Q: The target is a cytoplasmic protein from Streptococcus, and the binder is a 67-residue minibinder.

Target: MTAISIIKPESYSTSHWSGGKTKELYISPKTSLYLERNFDFRLSSATVSLSESIFSDLRGYHRLIMTVDRSMTLLNLATHELKELDPFETFSFEGSDRIKSIGQCTDVNLIYNDNYLGQMEAVHKTNRSICSSMSIQMVYTLCDMTCTVDGQGAYLLKANHLLVIQNSSLSTPSKLELLPLKPCPKVIAIWAGLSCKKDSGYMIKGS

Starting design: MTVREEIADLELQITRQPRTVKLVAEGGGNNEPKPVGATKVDPVDVASSIAELRRLIRRLIAAIKKL

How does the binder sit?

A: Structures and outcomes are all computed, not measured, with each effect reflecting how a predicted interface scores. The binder's first helix lies against target K30 to E36. Its long loop crosses target W17 and pairs backbones with target I54, and its second helix follows target E10 to W17.

Q: What comes of changing the binder's G to L at position 29 and P to R at position 33?

A: The pair scores above the start and becomes the current lead. In the loop, P33 rests against target V48 and S53 to F55. R33 still meets V48 and F55, but adds hydrogen bonds to target S53 and S101 and a salt bridge to D107. Position 29 only grazes the target either way, so arginine is the likelier contributor, though it is not tested alone.

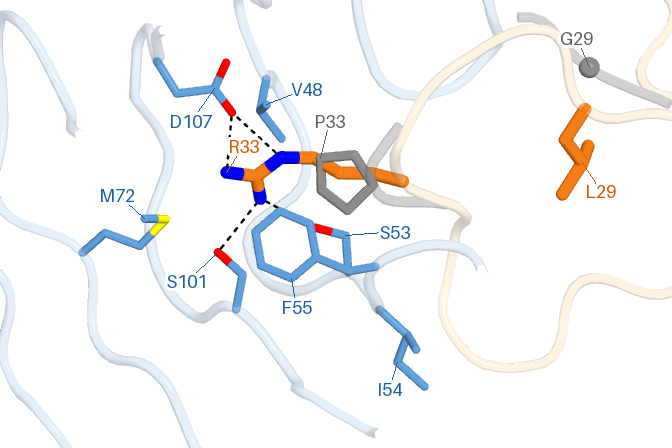
P to R at 33 and G to L at 29, with old side chains gray, new ones orange, and target residues including S53, S101 and D107 blue. The close-ups each come from a single predicted structure, whose polar contacts are dashed; the text counts only contacts that most of the models share.

Q: And E to A at position 52 with R to H at position 55?

A: That scores below the current lead. On the second helix, E52 hydrogen-bonds to target S13, and R55 to the backbone of target E10 and Y12. Neither replacement holds a steady contact, probably for lack of reach.

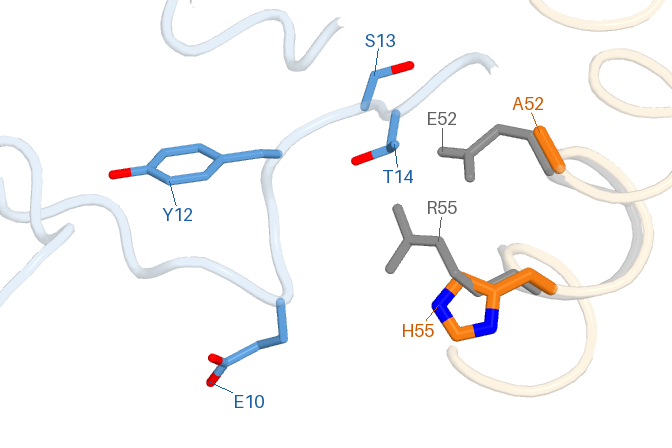
R to H at 55 and E to A at 52, beside target E10, Y12 and S13.

Q: What about R to M at position 19 and L to E at position 23?

A: This round scores far below the lead, and the binder cannot be placed reliably. In the lead's first helix, R19 forms a salt bridge with target E36 and L23 leans on target L35. Removing a positive charge and adding a negative one near E36 is a plausible cause.

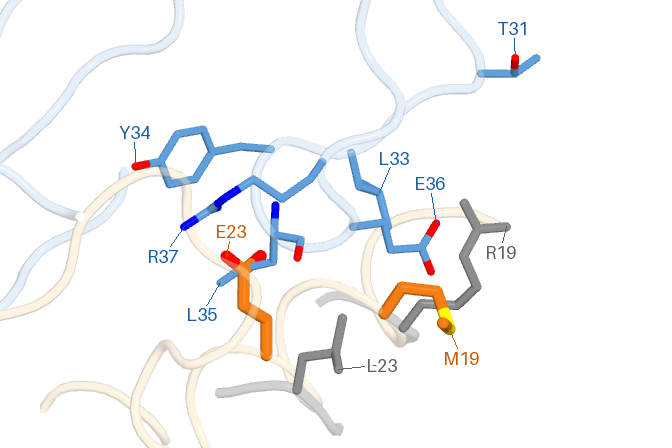
R to M at 19 and L to E at 23, overlaid on the lead's pose near target L33, L35 and E36.

Q: How do N to R at position 30 and N to S at position 31 fare?

A: They score about level with the lead and are not kept. Binder R30 lies against target L35, as N30 does, while its backbone bond moves from target S15 to R42. S31 stays on target W17 but loses backbone bonds to Y34 and S56, perhaps offset by gains nearby.

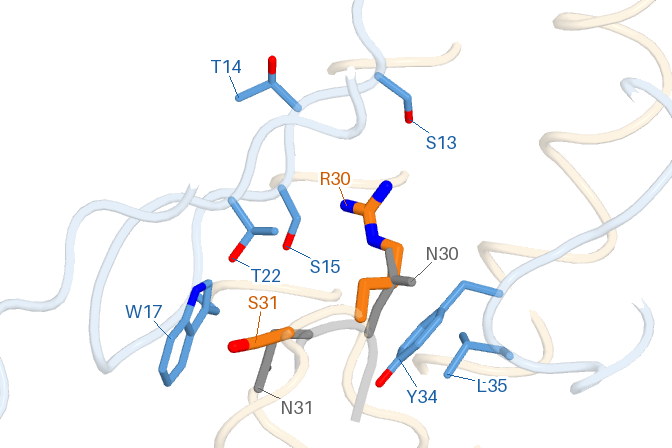
N to R at 30 and N to S at 31, with target S15, W17, Y34 and L35.

Q: And L to N at position 29 with R to Q at position 55?

A: The score falls below the lead's. N29 gains a hydrogen bond to target S56, but Q55 gives up arginine's bonds to the target backbone, which may matter more.

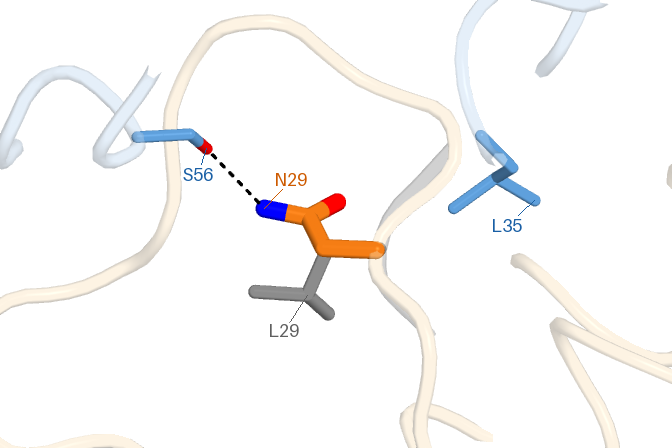
L to N at 29, near target L35 and S56.

Q: What of L to A at position 12 and R to N at position 59?

A: Together they score far below the lead, with no dependable pose. Binder L12 sits against target K30 and T31, and R59 bonds to the backbone of target E10. Shortening both may loosen both helices at once.

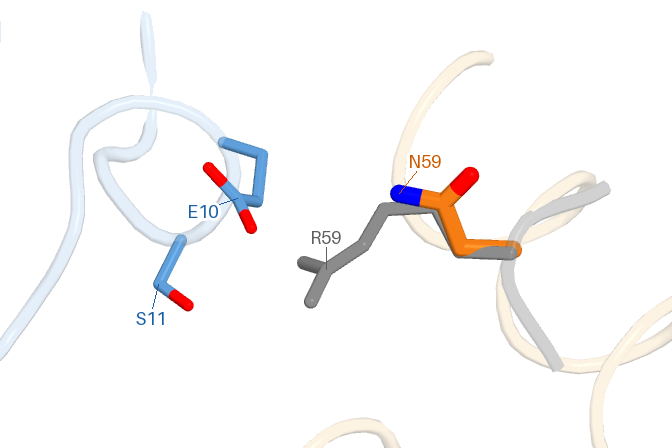
R to N at 59, overlaid on the lead's pose beside target E10 and S11.

Q: How about L to H at position 12 and N to W at position 31?

A: This variant scores far below the lead. H12 bonds to the backbone of target K30, while binder R16 loses its bond there. W31 spreads over target S15, W17 and L35 but drops the backbone bond to S56, so its bulk may displace the loop.

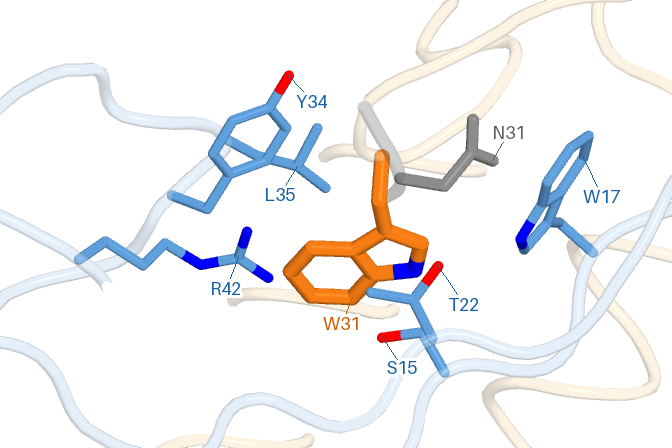
N to W at 31, among target S15, W17, Y34 and L35.

Q: And L to Q at position 12 with D to W at position 45?

A: The score is essentially unchanged, and the lead stays. Q12 merely brushes target T31, so leucine's packing seems dispensable here. W45 trades a hydrogen bond with target S15 for contact with L35, while staying against W17.

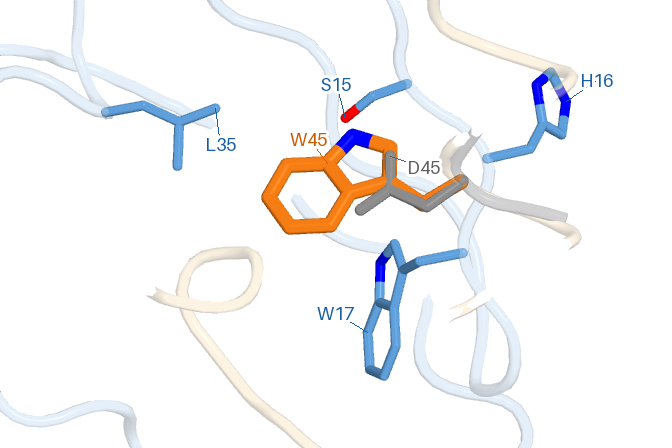
D to W at 45, with target S15, W17 and L35.

Q: What follows from R to Y at position 16 and S to T at position 48?

A: A score far below the lead's. Y16 lies against target T31 and L33 but lacks arginine's hydrogen bonds to the backbone of K30 and S32. T48 keeps serine's contacts with target H16, which points suspicion at position 16.

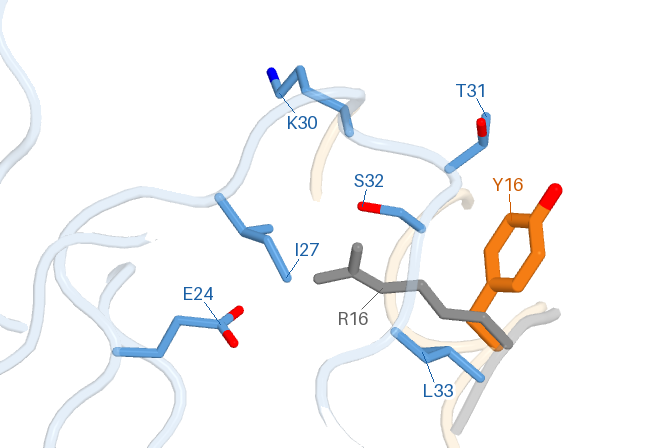
R to Y at 16, beside target K30, T31, S32 and L33.

Q: And N to Q at position 31 with E to Q at position 52?

A: These substitutions score below the lead. Q31 adds hydrogen bonds to target S15, W17 and T22. However, Q52 loses the bond to target S13, and binder R55 loses its bond to target Y12. Extra hydrogen bonds in one place do not guarantee a better interface.

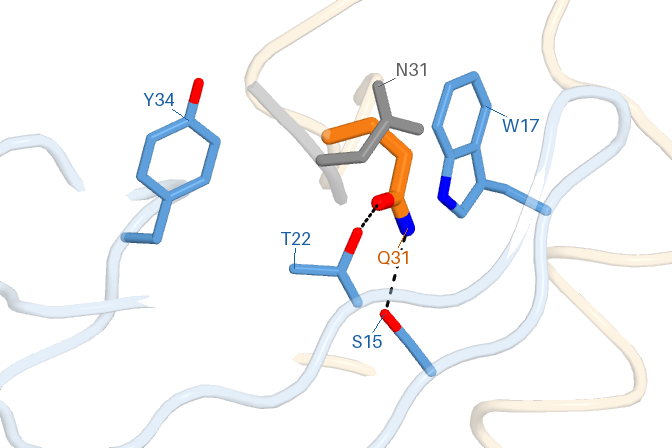
N to Q at 31, with target S15, W17 and T22.

Q: What about D to G at position 42 with E to Q at position 52?

A: That round lands far below the lead. The bonds to target S13 and Y12 go again, and glycine also gives up aspartate's hydrogen bonds with target S18. The larger drop suggests that binder D42 anchors this end of the loop.

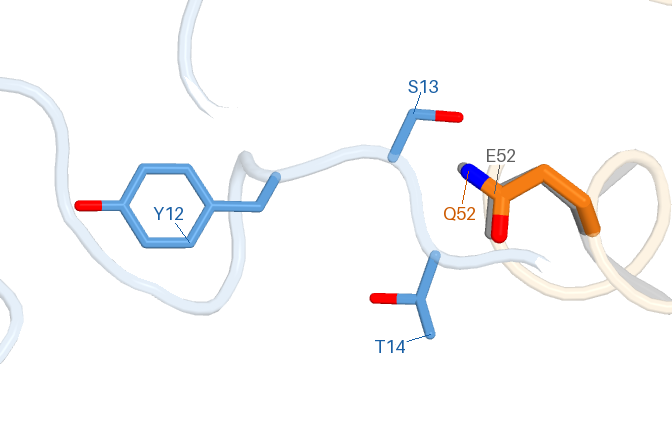
E to Q at 52, near target Y12, S13 and T14.

Q: How do R to K at position 16 and N to A at position 31 do?

A: They score above the lead, and both are carried forward. K16 preserves the bonds to the backbone of target K30 and S32 and adds contact with T31. A31 retains the contact with target W17 and the bonds to Y34 and S56, which use its main chain and need no polar side chain. The contacts change too little to explain the gain clearly.

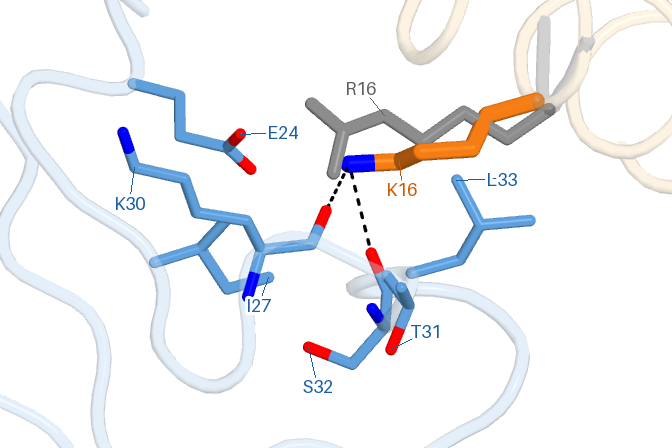
R to K at 16, beside target K30, T31, S32 and L33.

Q: And R to I at position 19 with N to Y at position 30?

A: The result is far below the new lead, and its placement is uncertain. Isoleucine cannot replace R19's salt bridge to target E36, and tyrosine may crowd the spot where binder N30 meets target S15 and L35. Either could be responsible.

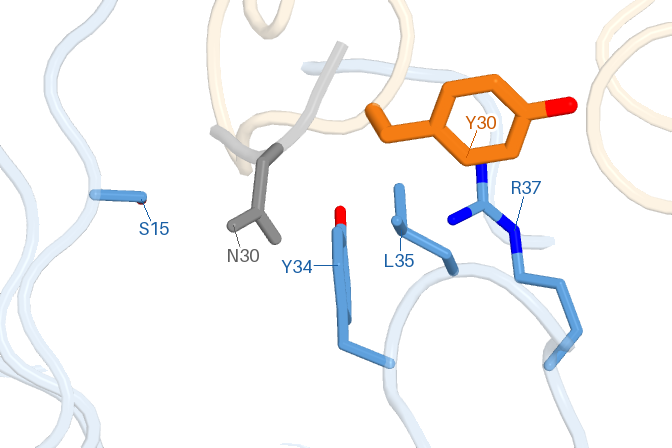
N to Y at 30, with target S15, Y34 and L35.

Q: What of V to A at position 24 and R to M at position 55?

A: It scores below the lead. Position 24 hardly reaches target L35 in either form. Methionine is long but cannot donate arginine's hydrogen bonds to the target backbone, and binder E52 also loses target S13. Length alone seems insufficient at 55.

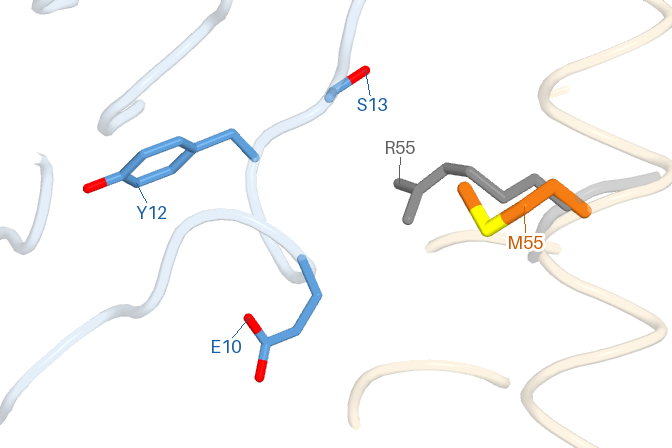
R to M at 55, near target E10, Y12 and S13.

Q: And A to L at position 31 with V to N at position 36?

A: Far below the lead, with no trustworthy pose. Binder V36 rests on the target strand from E52 to I54, where polar asparagine may fit poorly. Leucine may also be too large beside target W17.

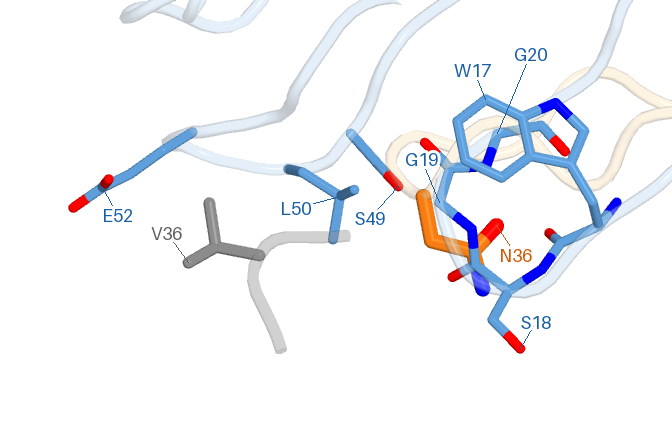
V to N at 36, overlaid on the lead's pose near target W17, L50 and E52.

Q: How about Q to E at position 13 and A to T at position 31?

A: They score roughly even with the lead, which is retained. Position 13 only skims target K30 either way. T31 adds hydrogen bonds to target W17 and T22, while binder E32 loses target N109, possibly an even trade.

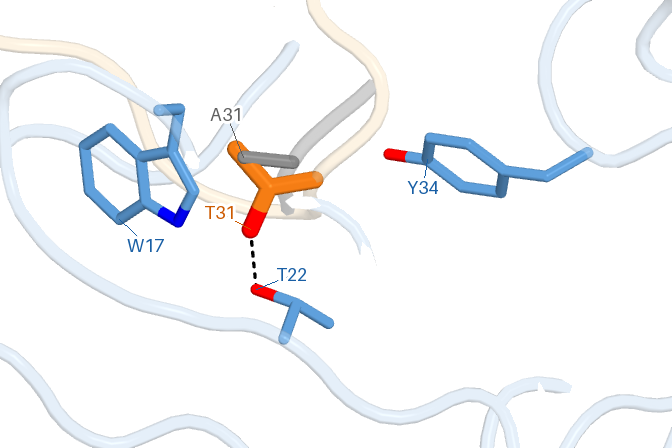
A to T at 31, with target W17, T22 and Y34.

Q: And L to R at position 23 with D to S at position 45?

A: This pair scores above the lead and replaces it. R23 keeps leucine's contact with target L35, bonds to its backbone and reaches target E36, where a positive charge plausibly suits the acid. S45 rests on target W17 as aspartate does. The contacts point to R23, though neither substitution is isolated.

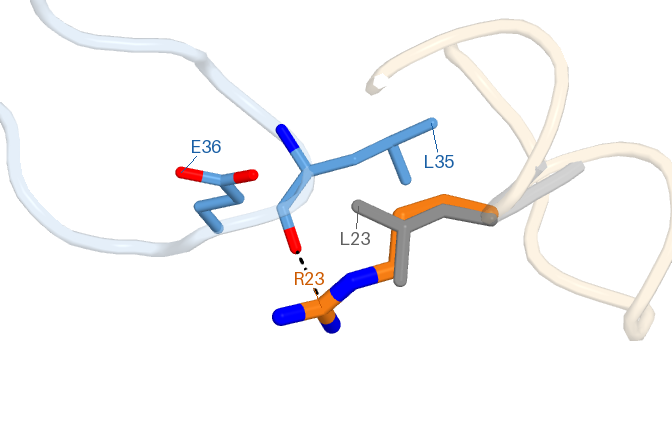
L to R at 23, beside target L35 and E36.

Q: Which design is best overall?

A: That last lead, which scores far above the start and has a confidently predicted interface. It carries K16, R23, L29, A31, R33 and S45.

Final design: MTVREEIADLELQITKQPRTVKRVAEGGLNAERKPVGATKVDPVSVASSIAELRRLIRRLIAAIKKL

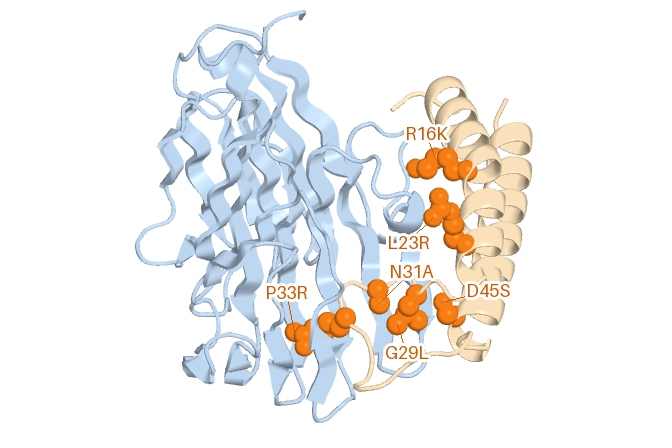
The final complex, with the target pale blue, the binder pale orange and side chains that differ from the start as orange spheres.

Q: What does this target want from a binder?

A: Substitutions come in pairs, so individual roles are inferred. On the binder's first helix, the predictions favor positive hydrogen-bond donors: lysine or arginine at 16 for the target backbone, and arginine at 19 and 23 near target E36.

In the loop, they favor a small residue at 31 against target W17 and arginine at 33 reaching target D107. The best design also keeps E32 paired with target R42, K34 and V36 along the target's I54 strand, and D42 on target S18. On the second helix, they favor E52 for target S13 and arginines at 55 and 59 for the backbone around target E10, while position 45 tolerates very different sizes.

The changes to avoid, by these predictions, are bulk at 31, tyrosine at 16, an acid at 23, and removal of the charged side chains at 19, 42, 52, 55 or 59.